Fitting a nanobody to a chagasin domain from Niabella

A protein surface made of strands and loops poses a mixed chemical problem. Its nonpolar side chains can be buried against a binder, but its charged groups and exposed backbone need new partners for any water they give up. Here the surface belongs to a proteinase inhibitor I42 chagasin domain-containing protein from Niabella, and the binder is a nanobody of 120 residues. All structures and outcomes are computed predictions, untested by experiment.

Target sequence: MEKKITLQIGETVQLQLESLGGAGYSWVIAQNDEQVTGVKLSGTEREPRKNEPVGGSSVTNVSVIGTGKGVSSIKLEQKRIWETDKEPLKTVVIEATVV

Starting nanobody: EVQLVESGGGLVQPGGSLRLSCAASGFTFSDYYMHWVRQAPGKGLEWIGRISRKGYTLYAPSLKSLVTISRDNSKNTLYLQMNSLRAEDTATYYCVREPEGTVTGGEAHWGQGTTVTVSS

The two are predicted to dock like this:
Amino acid sequence: MEKKITLQIGETVQLQLESLGGAGYSWVIAQNDEQVTGVKLSGTEREPRKNEPVGGSSVTNVSVIGTGKGVSSIKLEQKRIWETDKEPLKTVVIEATVV
Amino acid sequence: EVQLVESGGGLVQPGGSLRLSCAASGFTFSDYYMHWVRQAPGKGLEWIGRISRKGYTLYAPSLKSLVTISRDNSKNTLYLQMNSLRAEDTATYYCVREPEGTVTGGEAHWGQGTTVTVSS
Repeated sequence: MEKKITLQIGETVQLQLESLGGAGYSWVIAQNDEQVTGVKLSGTEREPRKNEPVGGSSVTNVSVIGTGKGVSSIKLEQKRIWETDKEPLKTVVIEATVV
Repeated sequence: EVQLVESGGGLVQPGGSLRLSCAASGFTFSDYYMHWVRQAPGKGLEWIGRISRKGYTLYAPSLKSLVTISRDNSKNTLYLQMNSLRAEDTATYYCVREPEGTVTGGEAHWGQGTTVTVSS
């Protein structure tokens, strides 16, 4: 999946990705030019609500903040952290332009 | 230096219980998701579960009723409680730190493992 975003220095863009934490998958930052963008991945840190389906609250939050003018090709990979020689289950590319 | 040191392994009889510990140092333990992963002799790695920074747990479905992961952030220690142990639980058990969610190219960090043998 590929997305393009444009942001000013200091501006934050939020995205959500499907989480498969019950199968041991995590999202990781495989590529980012940290002089251009800051990226933060965070999972849901709340207790399940009563009657919530198995796997409810299954999102990973992505915050992208512009830190310097330029272009960063941000690559996020969904993988099991113990499977170092396997292809990621999913890859997301964000082409971020900071103006 | 990031260090993860597992302990508490050993020989245990079938039906027994065991608590493994993982002592963490060289990083802010409370900021990281932690995992337990095991490897039986001659087999691949098997995920047991993970625990969030605030203690929310997820487990492999086949192990959910048999194990409990907990953490004590004041002691920088991760725990694995295992009950009703069976011969197939014989394995080396690893504590694994998930990569930091802000670091590009971050890698999981592994302890050296502690060995559990379930045998009569």

Numbering runs sequentially along each chain and follows no antibody scheme. Of the nanobody's three binding loops, CDR1 and CDR2 meet target Glu45, while CDR3 makes backbone hydrogen bonds to target Ile29 and Leu41. Framework residues Leu45, Trp47 and Trp110 gather around target Trp82. Each mutant is built from and compared with the reference, meaning the best design so far.

With p.Gly105His, predicted binding to the target drops. Gly105 in CDR3 shares a backbone hydrogen bond with target Ile29. Histidine preserves it, rests against target Ala30 and hydrogen bonds to that residue's backbone. These added contacts do not explain the loss, although the loop may need a conformation that comes more easily to glycine.

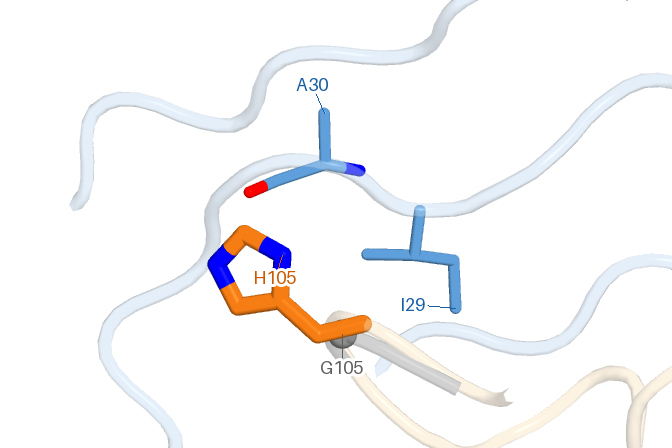
The p.Gly105His substitution beside target Ile29 and Ala30, with the old side chain in gray, the new one in orange and target residues in blue. In every panel, a dashed line is a polar contact in that particular model; the description keeps to bonds found in a majority of the models.

Under p.Glu98Tyr, interaction with the target is predicted to be strongly disfavoured. Glu98 in CDR3 hydrogen bonds to target Ser26. The mutant cannot be placed reliably on the target, so its contacts are unknown. A plausible inference is that a bulky ring fits poorly where a flexible side chain meets a small hydroxyl group.

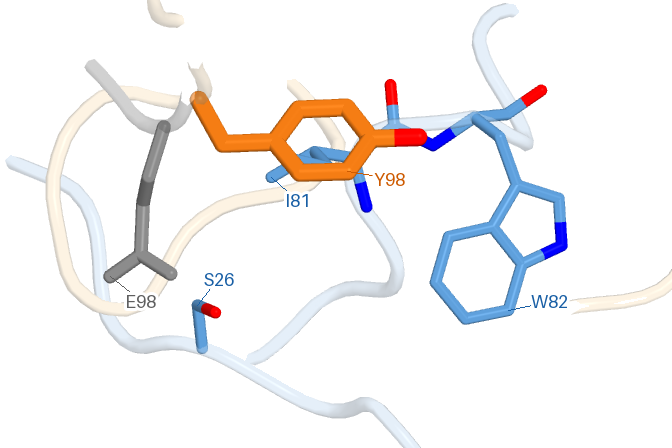
The p.Glu98Tyr mutant laid onto the earlier design's pose, with target Ser26, Ile81 and Trp82.

The pair p.Glu98Val and p.Gly106Glu yields a much looser binder in the model. Valine lies against target Ile81 but cannot make the hydrogen bond to target Ser26. Position 106, also in CDR3, has no persistent target contact before or after. The missing bond is a likely cost, but replacing glycine could disturb the loop as well.

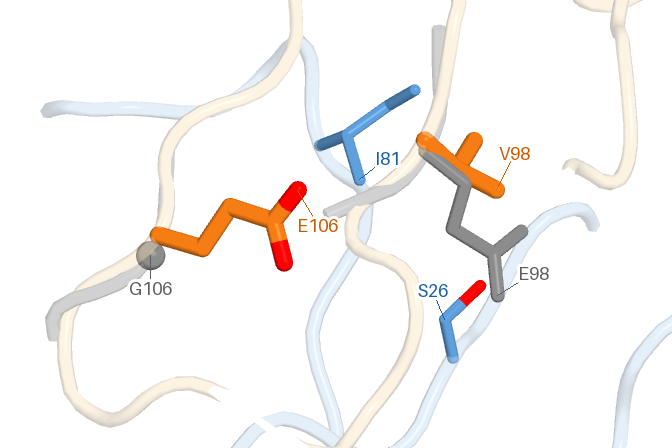
The p.Glu98Val and p.Gly106Glu substitutions, with target Ser26 and Ile81.

Together, p.Val96Tyr and p.Gly101Glu are expected to lower affinity sharply. In the reference CDR3, Val96 only grazes target Ile81, while Gly101 pairs its backbone with that of target Leu41. No dependable binding arrangement emerges for the mutant. Both substitutions add bulk and might displace the loop, but neither can be blamed individually.

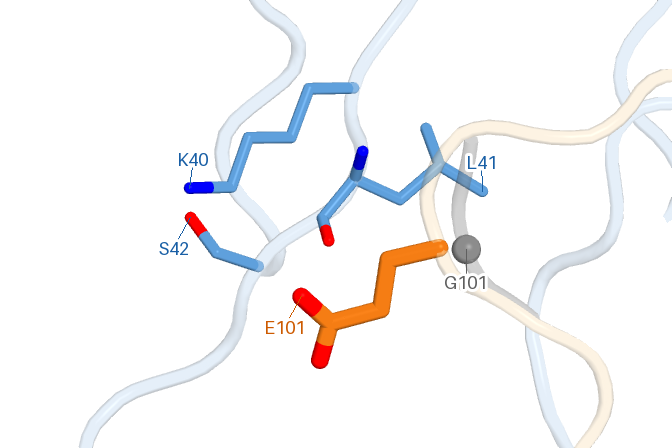
The p.Gly101Glu substitution, with target Lys40, Leu41 and Ser42.

For p.Glu98Asp, the prediction is that the nanobody binds less well. Aspartate retains the charge and the hydrogen bond to target Ser26, but is one methylene shorter. Binder Pro99 gains contact with target Val28, while binder Trp47 loses its hold on target Gly22 and Ala23. This suggests that reaching the same partner with a shorter arm shifts the wider interface.

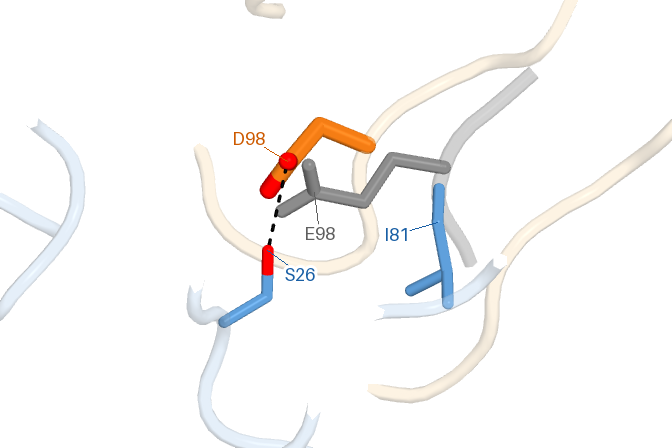
The p.Glu98Asp substitution, with target Ser26 and Ile81.

Once p.Thr104Met is introduced, binding is expected to decrease relative to the reference. Thr104 in CDR3 sits against target Ile29 and Gln31 and hydrogen bonds to target Glu34 through its backbone and side chain. Methionine spreads along target Ile29 to Asn32 and loses touch with Glu34. Its long, flexible chain may suit this spot less well than a compact, branched one.

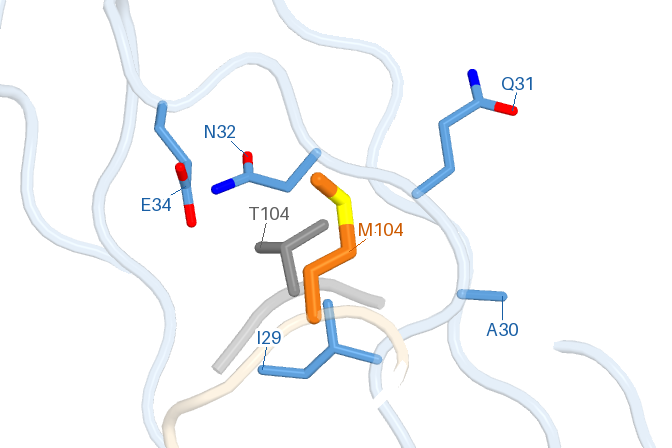
The p.Thr104Met substitution, with target Ile29, Ala30, Gln31, Asn32 and Glu34.

Given p.His35Phe, modelled binding weakens. His35 in CDR1 rests on target Ile81, and phenylalanine keeps that contact while also reaching target Trp82. A nonpolar ring seems suited to these neighbours, so the contacts leave the result unexplained. Histidine's smaller size or its polar nitrogens may matter within the nanobody itself.

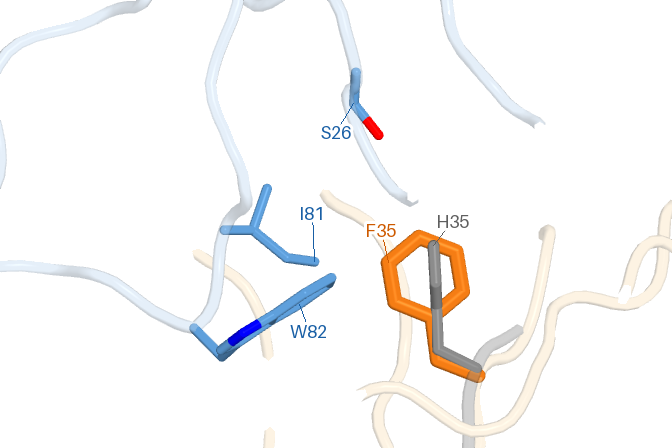
The p.His35Phe substitution, with target Ser26, Ile81 and Trp82.

With p.Tyr56Thr in place, the computed interaction is less favourable. Tyr56 in CDR2 brushes target Arg46 and Pro48, whereas threonine makes no lasting contact. The hydrogen bond from binder Tyr33 to target Glu45 also disappears. Even a lightly touching ring may therefore help to position the target loop for other binder residues.

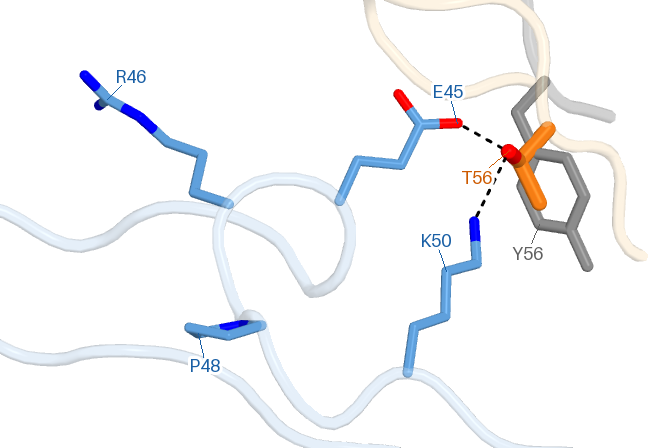
The p.Tyr56Thr substitution, with target Glu45, Arg46, Pro48 and Lys50.

Applying p.Leu58Arg yields a binder predicted to be about equivalent to the reference. Leu58 in CDR2 covers target Gly21 and Gly22. Arginine contacts target Gly22 and Pro48 and forms a salt bridge with target Glu52, but also approaches the like charge of target Arg46. Binder Arg50 and Arg53 gain contacts with target Gly21 and Gly43, respectively. The gains and the repulsion may cancel, and the starting design remains the reference.

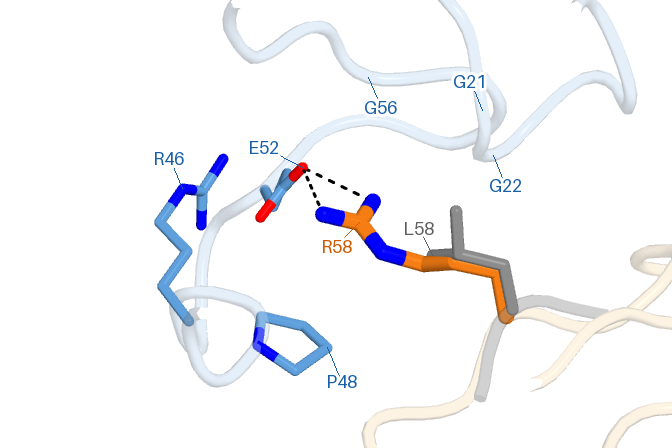
The p.Leu58Arg substitution, with target Gly21, Gly22, Arg46, Pro48 and Glu52.

The substitution p.Ala108Pro is expected to raise affinity for the target. Both alanine and proline at this CDR3 position lie against target Ile81, and binder Glu98 now joins them there. Proline's ring restricts the backbone and offers a nonpolar face, so it may steady the loop against the isoleucine. This mutant becomes the reference.

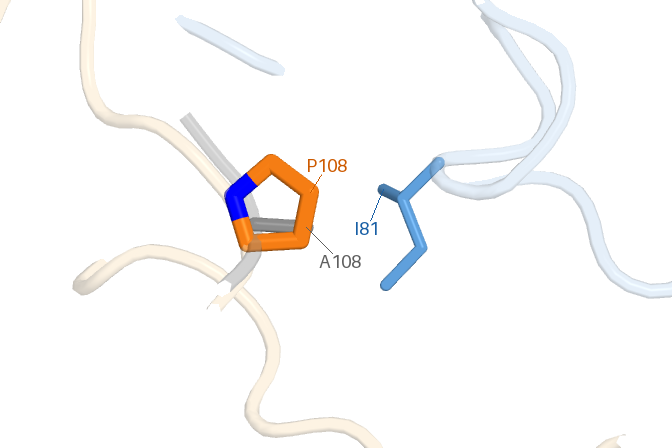
The p.Ala108Pro substitution, with target Ile81.

For p.Lys54Gly combined with p.Leu58Asp, the prediction is better binding. Lys54 in CDR2 leans on target Glu45, whereas glycine forms a hydrogen bond with it, backbone to backbone. Asp58 keeps leucine's contacts with target Gly21 and Gly22. Binder Ser52 now rests on target Glu45 and bonds to its backbone, and binder Arg50 bonds to target Ser26, although binder Pro99 leaves target Ile81. CDR2 may be settling closer to the target, but the share due to each substitution is unknown. Both are carried forward.

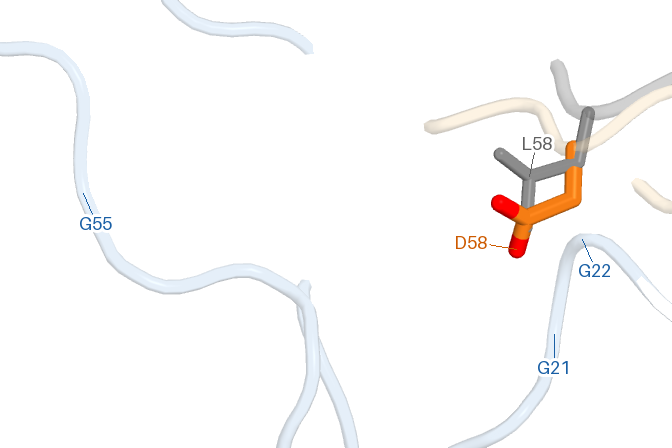
The p.Leu58Asp substitution, with target Gly21, Gly22 and Gly55.

Once p.Glu100Pro is added, binding is expected to stay about level with the reference. Neither residue at this CDR3 position holds on to the target, which may explain the tolerance. Nearby, binder Glu98 and Pro99 gain packing against target Ser26 and Ile81, respectively, while the backbone bond from binder Gly54 to target Glu45 rearranges. The substitution is not retained.

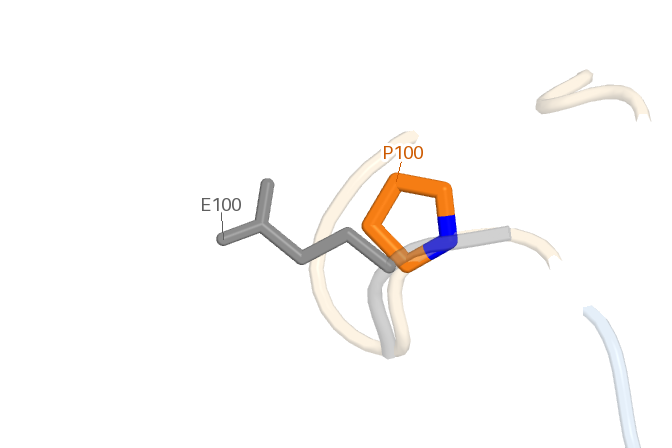
The p.Glu100Pro substitution, with no target residue close enough to be drawn.

With p.Arg53Lys and p.Gly101Gln, predicted binding falls. Arg53 in CDR2 makes a salt bridge and a backbone hydrogen bond to target Glu45, which lysine scarcely reaches despite its equal charge. Binder Tyr33 and Ser52 also lose packing there. Gln101 keeps the backbone bond to target Leu41 and adds packing against it. Loss of arginine's broad guanidinium group is a plausible cause, though glutamine may contribute.

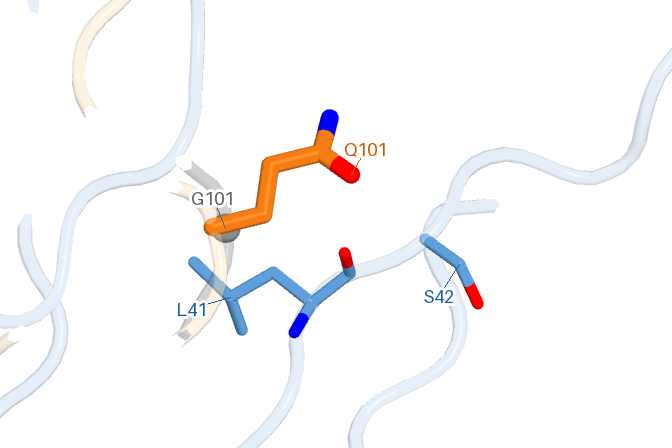
The p.Gly101Gln substitution, with target Leu41 and Ser42.

Under p.Thr102Tyr and p.Gly105His, the modelled interaction is heavily disfavoured. Thr102 in CDR3 rests against target Lys40, whereas tyrosine only skims target Ile29, Glu34, Val39 and Lys40. His105 again keeps the bond to target Ile29 and adds contacts with target Ala30. Histidine alone is unfavourable in the starting design, and the larger loss here suggests a further cost from tyrosine, although the reference has also changed.

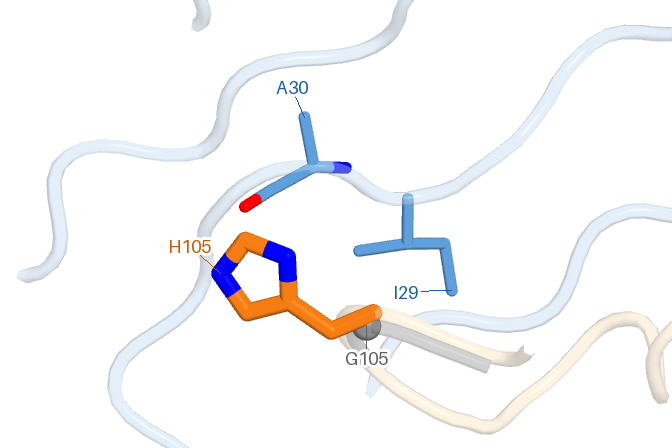
The p.Gly105His substitution in the double mutant, with target Ile29 and Ala30.

Applied to the reference, p.Tyr56Asn yields a looser predicted binder. Tyr56 by now lies along target Thr44, Arg46 and Glu47 and shares a backbone hydrogen bond with target Glu45. Asparagine keeps only a glancing contact with target Thr44, and binder Tyr33 and Ser52 lose hydrogen bonds to target Glu45. As with threonine, a small polar side chain seems unable to support this loop as the ring does.

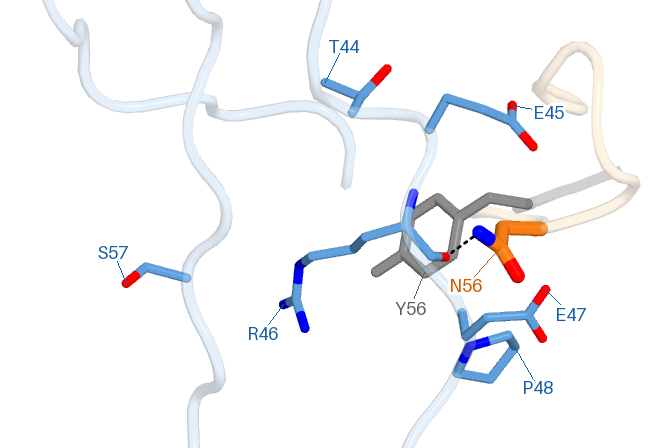
The p.Tyr56Asn substitution, with target Thr44 through Pro48 and Ser57.

The substitution p.Ser52Tyr is expected to raise affinity. Ser52 in CDR2 contacts target Glu45 and bonds to its backbone, whereas tyrosine lightly touches target Gly21, Thr44 and Glu45. Binder Gly54 also loses its backbone pairing with target Glu45. However, binder Arg50 gains a hydrogen bond to the backbone of target Gly21, and binder Pro99 returns to target Ile81. Tyrosine's own contacts do not explain the gain, which may come from reseating its neighbours. This mutant becomes the reference.

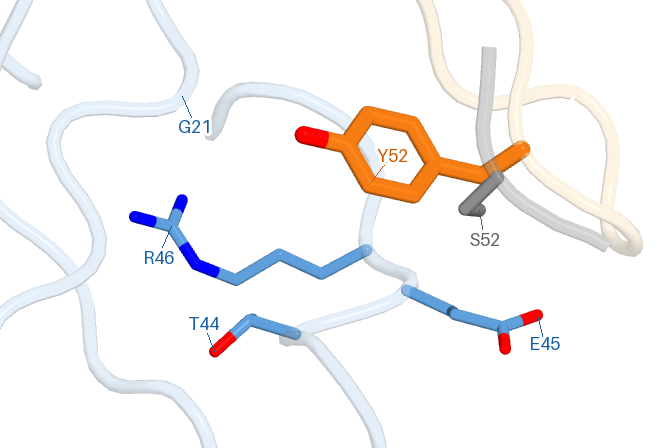
The p.Ser52Tyr substitution, with target Gly21, Thr44, Glu45 and Arg46.

For p.Thr104Tyr, the prediction is weaker binding. Tyrosine keeps threonine's contacts with target Ile29 and Gln31 and adds target Ala30, but gives up target Asn32 and the hydrogen bonds to target Glu34. The result resembles that of methionine and again suggests that a large side chain sits poorly here.

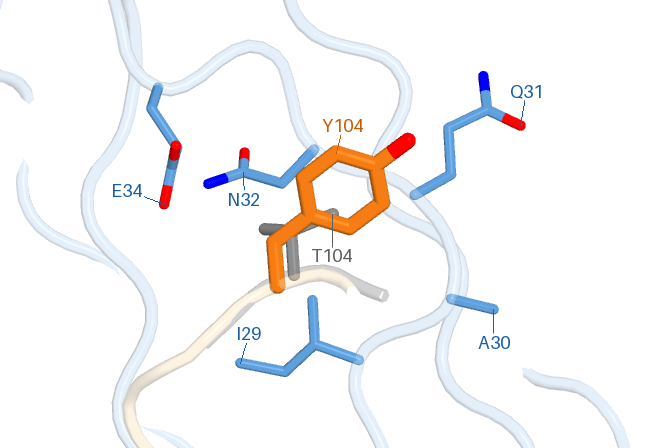
The p.Thr104Tyr substitution, with target Ile29, Ala30, Gln31, Asn32 and Glu34.

Once p.Thr104Val is made, binding is expected to remain roughly level with the reference. Valine loses the hydrogen bonds to target Glu34 but still nestles against target Ile29, Gln31 and Glu34. Because valine has nearly the shape of threonine, a compact fit appears to matter more here than hydrogen bonding. The reference keeps its threonine.

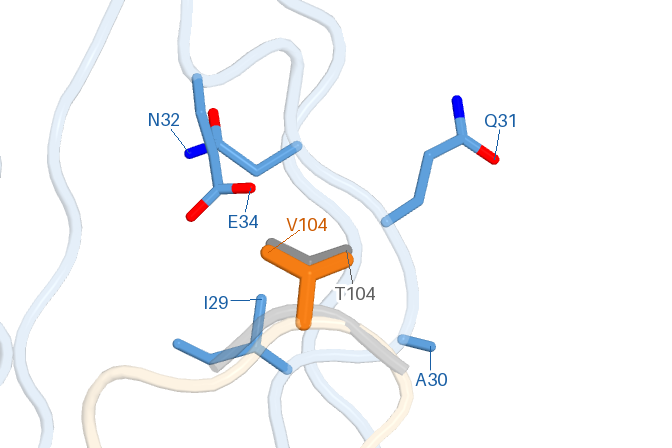
The p.Thr104Val substitution, with target Ile29, Ala30, Gln31, Asn32 and Glu34.

The best design overall carries p.Ser52Tyr, p.Lys54Gly, p.Leu58Asp and p.Ala108Pro. It is predicted to bind far better than the starting nanobody, and its interface is modelled with confidence.

Final sequence: EVQLVESGGGLVQPGGSLRLSCAASGFTFSDYYMHWVRQAPGKGLEWIGRIYRGGYTDYAPSLKSLVTISRDNSKNTLYLQMNSLRAEDTATYYCVREPEGTVTGGEPHWGQGTTVTVSS

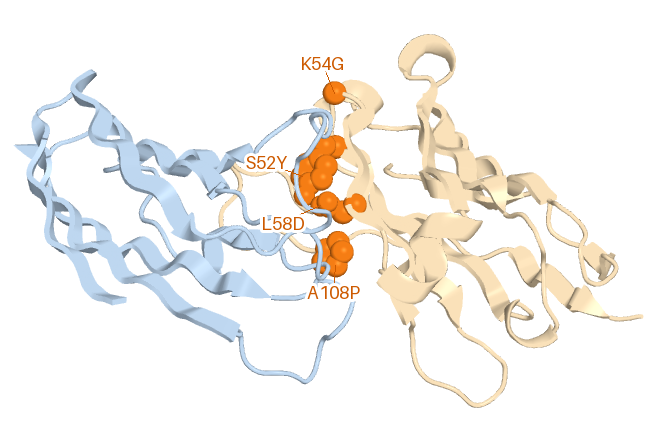
The whole final complex, with the target in pale blue, the binder in pale orange and the side chains that differ from the start as orange spheres.

The predictions favour a binder that covers the target's nonpolar patch, with its Leu45, Trp47 and Trp110 around target Trp82, and its His35, Pro99 and Pro108 against target Ile81. Proline is preferred to alanine at binder position 108, but added hydrophobicity is no general remedy, since phenylalanine at 35 is disfavoured.

Around target Glu45, they favour a hydrogen bond from binder Tyr33 and a salt bridge from binder Arg53, with the ring of binder Tyr56 along target Arg46 to Pro48. Small polar replacements for that ring are best avoided. CDR2 also does better with tyrosine at 52 and with Gly54 and Asp58 as a pair, in an arrangement where its Arg50 bonds to target Gly21, Tyr25 and Ser26.

Along the target's strands, they favour a CDR3 with glutamate at 98, long enough to reach target Ser26, and a compact, branched threonine or valine at 104. Binder Gly101 and Gly105 supply the backbone bonds to target Leu41 and Ile29, while binder Thr102 meets target Lys40. Every mutant that adds bulk at these CDR3 positions has lower predicted affinity, although the evidence for 101 and 102 comes only from paired substitutions.